A Minibinder on a Helical Face of Bacterial Carbonic Anhydrase

The starting design is a 71-residue minibinder that lays a three-stranded sheet against a helical stretch of its target, a bacterial carbonic anhydrase.

Target sequence: MNKHNCQNIVFHCIDFRLINETNDFIKNNYGECDIVSVAGSSKEIADGNNYLLKQIEISHNLHHSVKVILIHHSDCGAYKASYQFNNSKEEKDKQVEDMLKTELIIKEKFPDMTVEKVWAELEEDNVIFSKI

Starting design: QKLKLVIRLIPFEYEGIGPNQSIFIAMFYLVDENGNIIDMEARIVIFDEPLSLDDEKDLRKIVKEALKELQ

At one end of the interface, the binder's Arg8 and Tyr29 meet the target's Asp93. In the middle, the binder's Ile25, Met27, Met40 and Ala42 together cover the target's Val96 and Leu100. At the other end, a binder loop bearing Phe12 and Tyr14 folds over the target's Leu104 and Ile105. All structures and changes in binding described here are computed, and none has been checked by measurement. Each candidate adds mutations to the working design, the best so far, and is compared with it.

The first candidate, Tyr29Phe, removes the hydroxyl from a second-strand residue that rests on the target's Asp93 and hydrogen-bonds to it. It underperforms by a wide margin in silico. No reliable bound arrangement emerges. Since only the hydroxyl differs, the hydrogen bond is probably important, and a bare ring is a poor partner for a carboxylate.

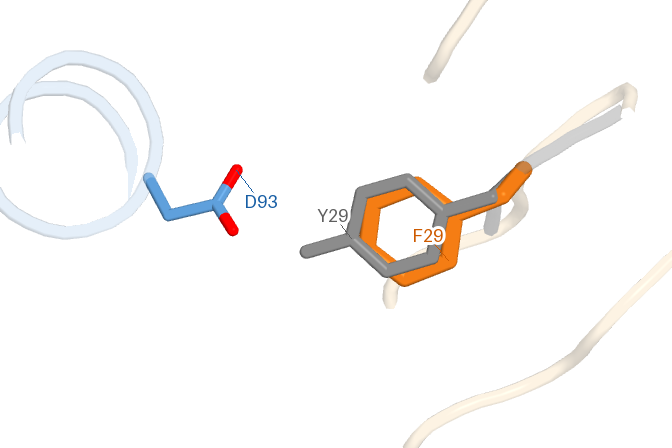
Tyr29Phe overlaid on the working design's pose near Asp93, with the old side chain gray, the new one orange and target residues blue. Each close-up shows one of several predicted models, with close polar atoms joined by dashes; the text counts only contacts that most of the models share.

Phe12Ala/Tyr14Ser/Ile38Val shortens both loop aromatics, which cover the target's Leu104 and Ile105 and reach Lys101 and Glu108 respectively. It also trims a third-strand residue with no lasting contact. In silico, the candidate underperforms badly. Its placement is uncertain, plausibly because so much nonpolar surface is gone, though the mutations cannot be judged separately.

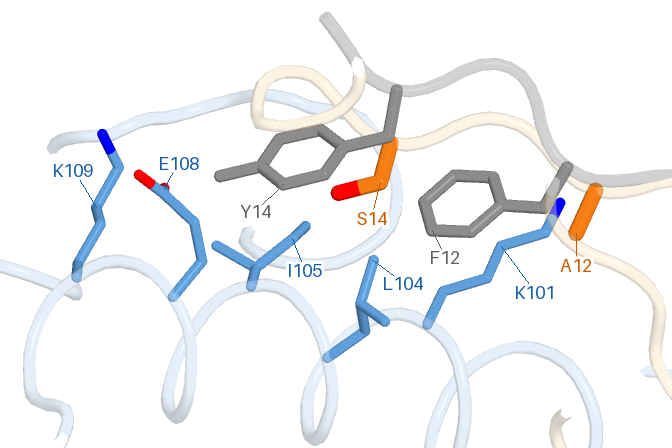
Tyr14Ser and Phe12Ala overlaid on the working design's pose, with the target's Lys101, Leu104, Ile105, Glu108 and Lys109.

Ile10Ala/Ile44Leu alters a first-strand residue lying against the target's Glu97 and a third-strand residue touching Leu104. This pair underperforms in silico. The model cannot place it with confidence. Alanine offers less surface and leucine branches differently from isoleucine, so either could loosen the fit.

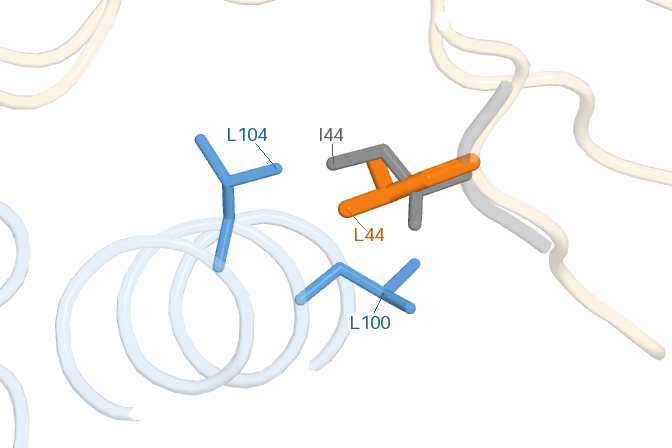
Ile44Leu overlaid on the working design's pose, with the target's Leu100 and Leu104.

In Met27Phe/Ile44Val, the second-strand methionine against the target's Asp93 and Val96 becomes a ring, and the isoleucine on Leu104 loses a carbon. The result underperforms sharply in silico. No dependable complex forms. A rigid ring may fit poorly where a flexible chain lay, or valine may fall short of its partner.

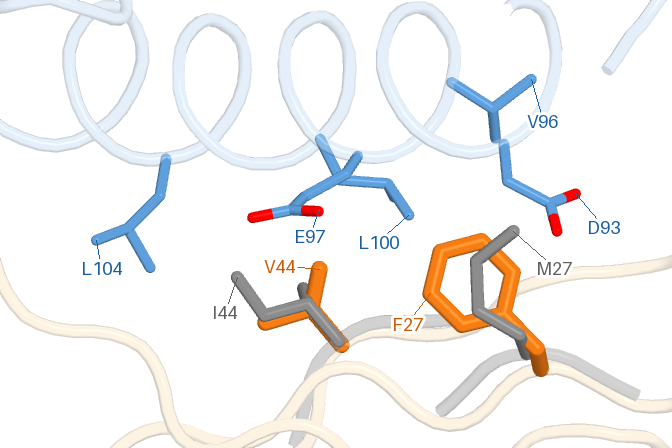
Met27Phe and Ile44Val overlaid on the working design's pose, with the target's Asp93, Val96, Glu97, Leu100 and Leu104.

Tyr14Lys/Met40Glu puts charges in place of the loop tyrosine, which hydrogen-bonds to the target's Glu108, and the third-strand methionine on Lys92 and Val96. It heavily underperforms the working design in silico. The binding mode is unresolved. Although opposite charges lie near both sites, the cost of burying charged groups against nonpolar residues may outweigh any attraction.

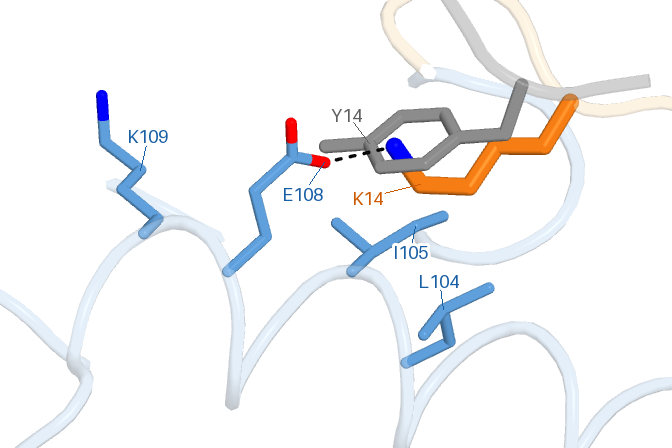
Tyr14Lys with the target's Leu104, Ile105, Glu108 and Lys109.

Tyr14Met/Ala42Phe replaces the same tyrosine and enlarges the small third-strand residue facing the target's Leu100. In silico it underperforms by a long way. With no trustworthy structure to inspect, the cause is open: methionine lacks the tyrosine's flat ring, and phenylalanine may crowd the center of the interface.

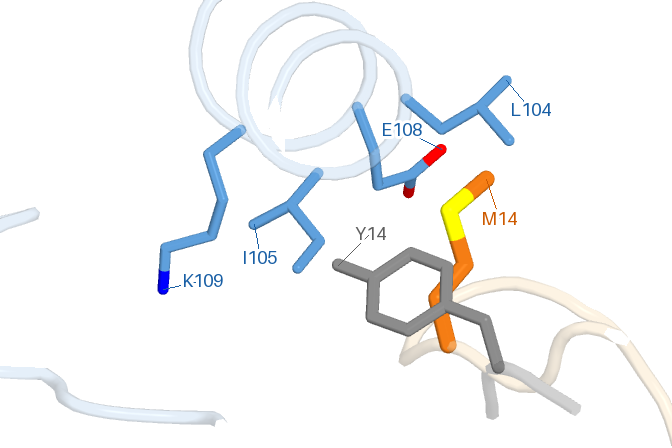
Tyr14Met with the target's Leu104, Ile105, Glu108 and Lys109.

Phe12Glu/Gly16His/Ala42Leu changes the loop ring on the target's Lys101, Leu104 and Ile105, a loop glycine that grazes Glu108, and the alanine on Leu100. This combination underperforms severely in silico. It finds no settled position. A carboxylate on a hydrophobic patch is one likely liability, and added bulk at position 42 is another.

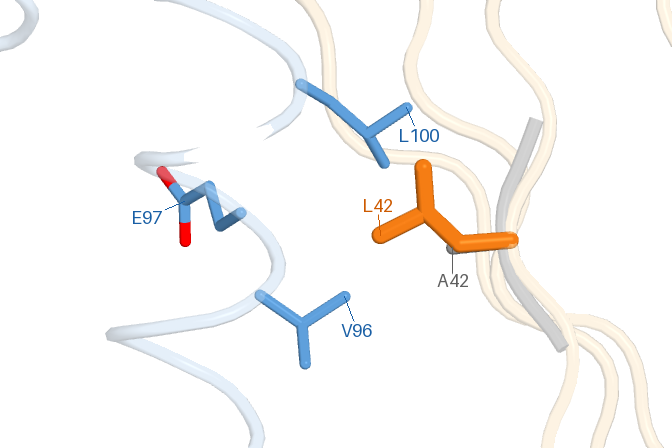
Ala42Leu overlaid on the working design's pose, with the target's Val96, Glu97 and Leu100.

Tyr14Val/Tyr29His/Ala42Tyr replaces the tyrosines bonded to the target's Glu108 and Asp93, along with the alanine on Leu100. The candidate underperforms in silico. It does keep a defined pose. Val14 covers the same target residues without the hydrogen bond, His29 keeps the bond to Asp93 but loses the packing, and Tyr42 spreads over Val96 and Leu100. Elsewhere, the binder's Arg8 gains a salt bridge to Glu97, while its Ile46 leaves Leu104. A large ring can thus be accommodated at 42, but perhaps only by shifting the sheet.

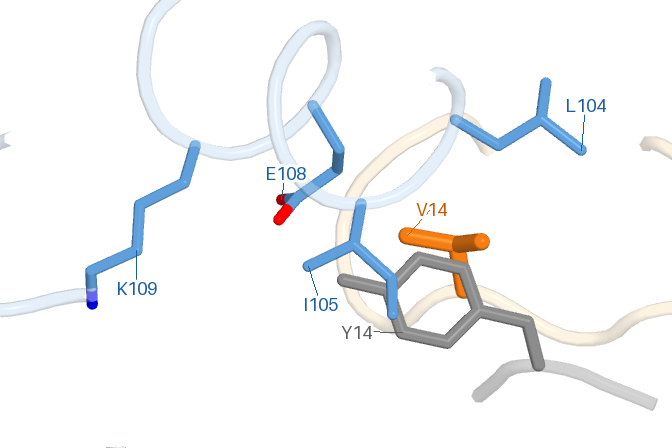
Tyr14Val with the target's Leu104, Ile105, Glu108 and Lys109.

Tyr14His/Met27Lys puts a smaller, more polar ring at the site over the target's Leu104 and Ile105, and a positive charge at the site on Asp93 and Val96. It underperforms greatly in silico. No convincing pose is found. Lysine could in principle pair with Asp93, but both mutations probably weaken the nonpolar cover of the helix.

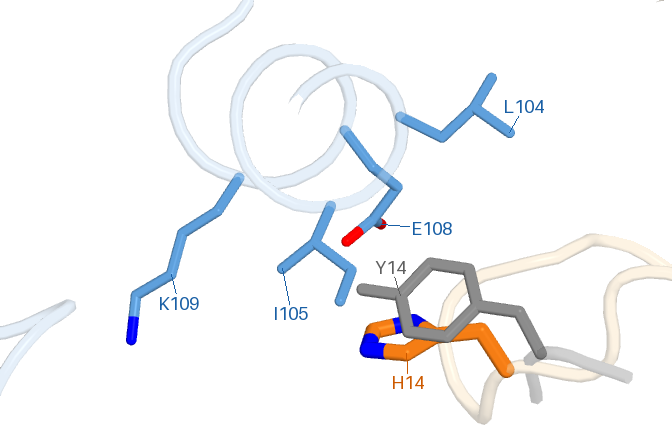
Tyr14His with the target's Leu104, Ile105, Glu108 and Lys109.

Val31Tyr/Ile37Glu changes a second-strand valine with no steady contact and a loop isoleucine resting on the target's Lys89. The pair outperforms in silico and becomes the working design. Glu37 still lies along Lys89 and adds a salt bridge to it, while Tyr31 only brushes that lysine. Charge pairing at this edge, where water probably remains accessible, is a reasonable explanation, although neither mutation is tested alone.

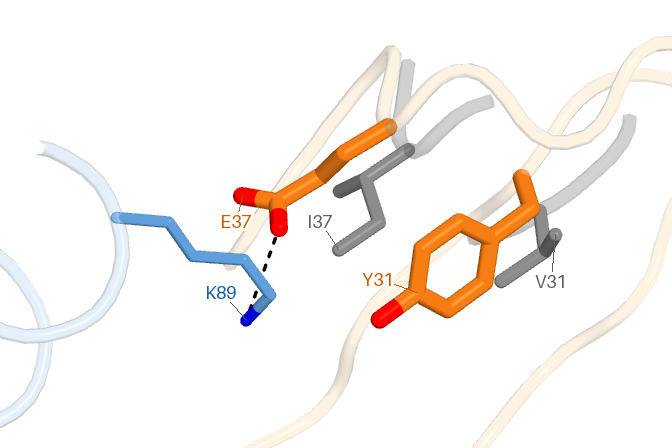
Ile37Glu and Val31Tyr with the target's Lys89.

Phe12Leu/Tyr29Ile/Glu37Ile puts aliphatic side chains in place of the ring on the target's Leu104 and Ile105, the hydrogen-bond donor to Asp93 and the new partner of Lys89. In silico, it underperforms markedly. Its docking is ill defined. Isoleucine can make neither polar interaction, and the result is consistent with that of Tyr29Phe.

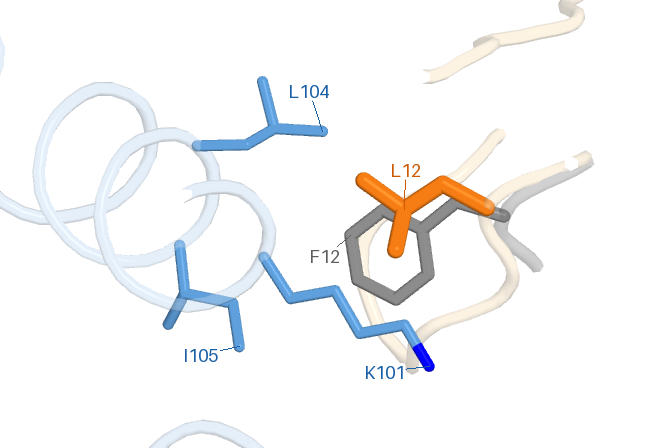
Phe12Leu overlaid on the working design's pose, with the target's Lys101, Leu104 and Ile105.

Ile25Phe enlarges a central second-strand residue that sits on the target's Leu100 and Lys101. It outperforms by a wide margin in silico and is carried forward. The ring keeps the same partners, and probably fills the space over the leucine and the lysine's hydrocarbon stem more completely. Nearby, the binder's Met27 reaches Glu97, its Met40 reaches Ile132, and its Glu37 switches its salt bridge from Lys89 to Lys92.

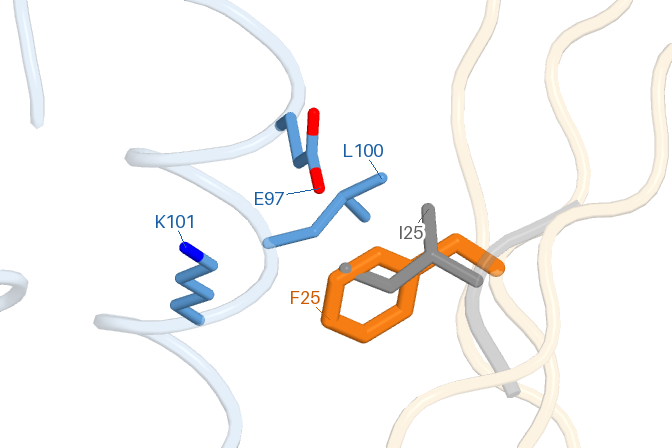
Ile25Phe with the target's Glu97, Leu100 and Lys101.

Ala42Gln lengthens the residue facing the target's Leu100, whose backbone now also hydrogen-bonds to Lys117. This single mutation underperforms substantially in silico. Glutamine touches Val96, Leu100 and Lys117, and hydrogen-bonds to Lys117 and the backbone of Ile132. However, the binder's Arg8 loses its salt bridge to Asp93, Met27 leaves Glu97, and Glu37 returns from Lys92 to Lys89. The longer side chain seems to win local contacts by disturbing the overall fit.

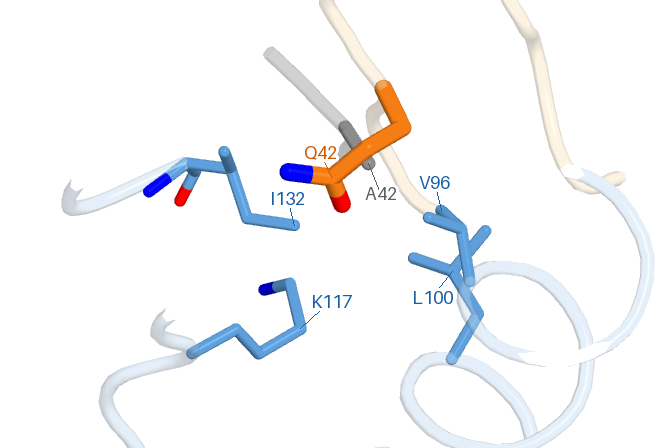
Ala42Gln with the target's Val96, Leu100, Lys117 and Ile132.

Gly16Lys/Met40Leu/Glu41Gln changes the glycine near the target's Glu108, the methionine on Val96 and Ile132, and a third-strand glutamate that just grazes Ile132. It outperforms in silico, and all three mutations enter the working design. Lys16 lies against Glu108, Leu40 covers Lys92 and Val96, and Gln41 rests on Ile132 while hydrogen-bonding to the backbone of Lys131. The binder's Tyr14 loses its hydrogen bond to Glu108, and Met27 loses touch with Glu97. Removing a negative charge near the target's terminal carboxylate may help, but the credit cannot be divided.

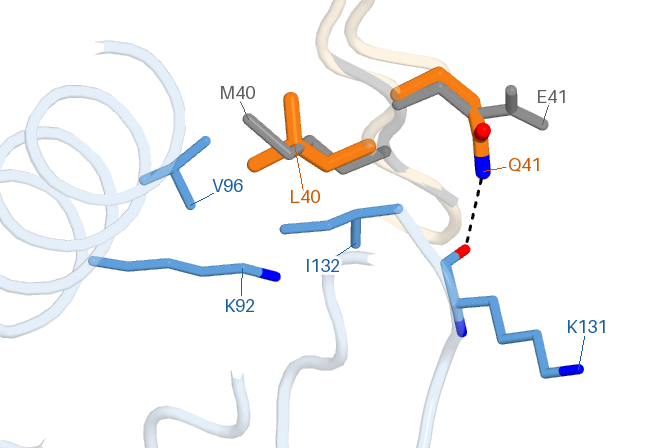
Met40Leu and Glu41Gln with the target's Lys92, Val96, Lys131 and Ile132.

Val6Glu/Glu69Gln alters a first-strand residue and one in the binder's helix, neither in steady contact with the target. In silico it performs about level with the working design, and it is not adopted. The new side chains also stay clear of the target, which likely explains the indifference.

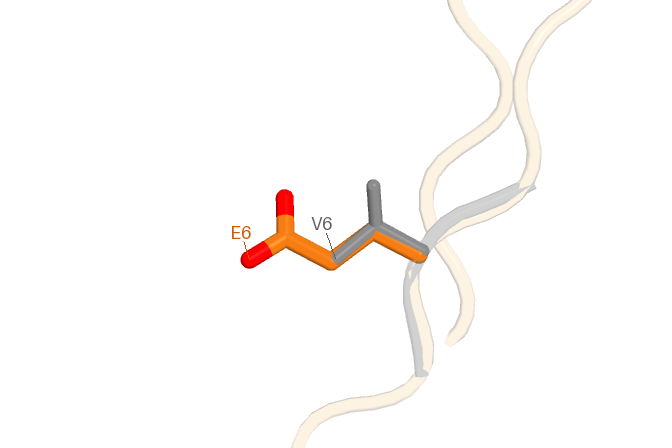
Val6Glu, with no target residue close enough to be drawn.

Met27Leu/Arg43Glu changes the methionine on the target's Asp93 and Val96, and a third-strand arginine that hydrogen-bonds to the backbone of Ile132 while lying near the like-charged Lys117. The candidate underperforms in silico. Leu27 contacts Leu100 in place of the methionine's partners, and Glu43 merely skims Leu100. The binder also loses the Arg8 bridge to Asp93 and the Leu40 contact with Lys92. Relieving the repulsion apparently does not repay these losses.

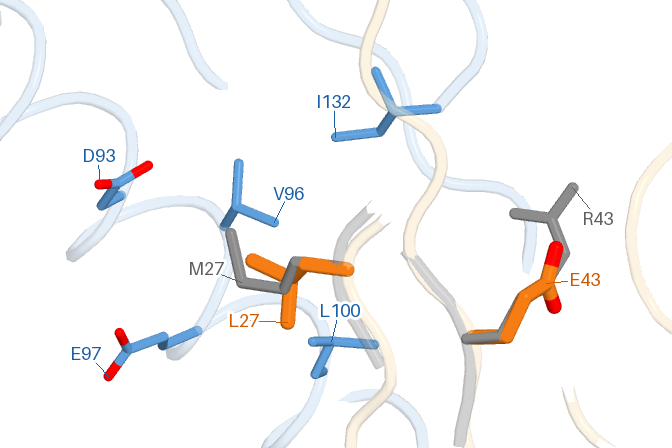
Met27Leu and Arg43Glu with the target's Asp93, Val96, Glu97, Leu100 and Ile132.

Arg8Tyr/Phe25His replaces the first-strand arginine, now bridging the target's Asp93 and Glu97, and the ring on Leu100 and Lys101. It underperforms drastically in silico. Tyr8 makes no lasting contact, and His25 hydrogen-bonds to Glu97 and touches Leu100 but leaves Lys101. Packing of the binder's Tyr29 on Asp93 and Leu40 on Val96 also lapses. The new hydrogen bond is probably poor compensation for the lost charge pairing and hydrophobic cover.

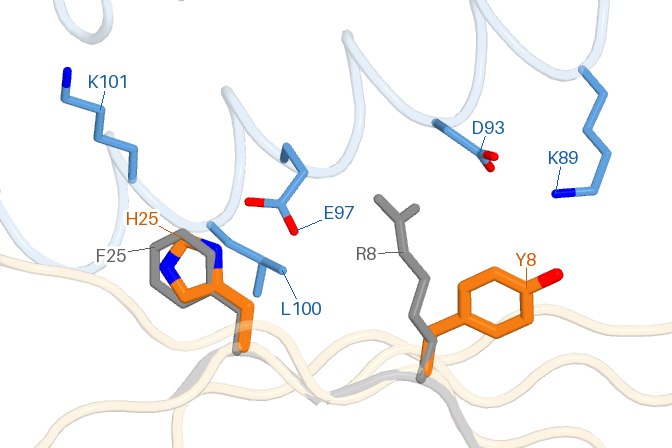
Phe25His and Arg8Tyr with the target's Lys89, Asp93, Glu97, Leu100 and Lys101.

Ile23Trp/Met27Ser/Leu40Ile enlarges a second-strand residue on the target's Leu104 and reshapes the methionine and leucine that share Val96. In silico, this set underperforms by a large margin. The model gives no credible placement. Tryptophan may crowd one end of the sheet while serine leaves a gap near the other.

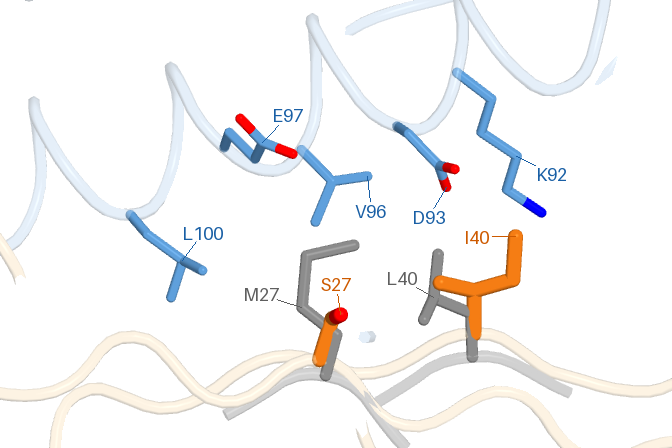
Leu40Ile and Met27Ser overlaid on the working design's pose, with the target's Lys92, Asp93, Val96, Glu97 and Leu100.

Tyr14Ser/Arg43Glu/Glu69Gln changes the tyrosine on the target's Leu104, Ile105 and Glu108, the arginine bonded to Ile132, and the helix glutamate away from the interface. It underperforms in silico. Ser14 no longer holds any contact, Glu43 only grazes Leu100, and Gln69 stays out of reach. The lost loop packing and the lost bond to the target's backbone are the likely costs.

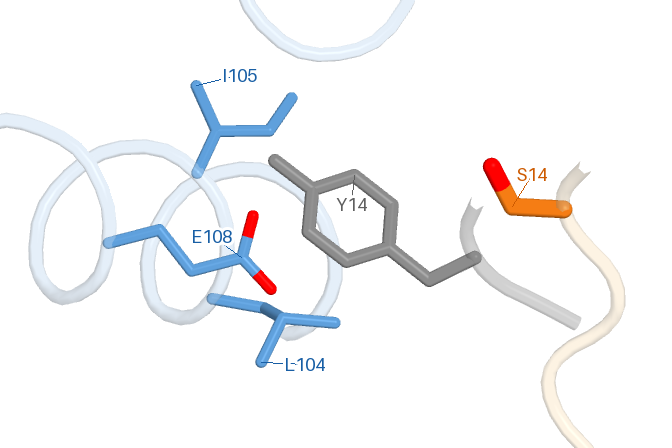
Tyr14Ser with the target's Leu104, Ile105 and Glu108.

The best design overall carries Gly16Lys/Ile25Phe/Val31Tyr/Ile37Glu/Met40Leu/Glu41Gln. It far outperforms the starting design in silico, and its interface is predicted with confidence.

Final design: QKLKLVIRLIPFEYEKIGPNQSIFFAMFYLYDENGNEIDLQARIVIFDEPLSLDDEKDLRKIVKEALKELQ

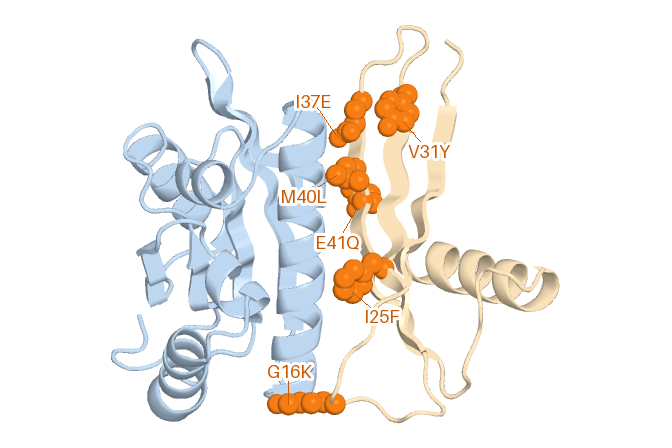
The whole final complex, with the target pale blue, the binder pale orange and side chains that differ from the start as orange spheres.

The predictions favor a binder that covers the target's nonpolar ridge of Val96, Leu100, Leu104 and Ile105 with well-fitted hydrophobic side chains. The clearest preferences, each shown by a single mutation, are phenylalanine over isoleucine at binder position 25, tyrosine over phenylalanine at 29, and alanine over glutamine at 42. Evidence from combined mutations also supports keeping Phe12 and Tyr14 in the loop, a flexible Met27, leucine or methionine at 40, and the isoleucines at 10, 23 and 44.

Around this core, the predictions favor matched polar partners. Arg8 and a hydrogen-bond donor at 29 serve the target's Asp93, with the arginine also reaching Glu97. Glu37 meets Lys89 or Lys92, Lys16 lies by Glu108, and Gln41 and Arg43 bond to the backbone at the target's C-terminus. They disfavor shrinking the loop aromatics, placing charges over the nonpolar ridge, and enlarging position 42, even when the larger side chain brings new contacts of its own.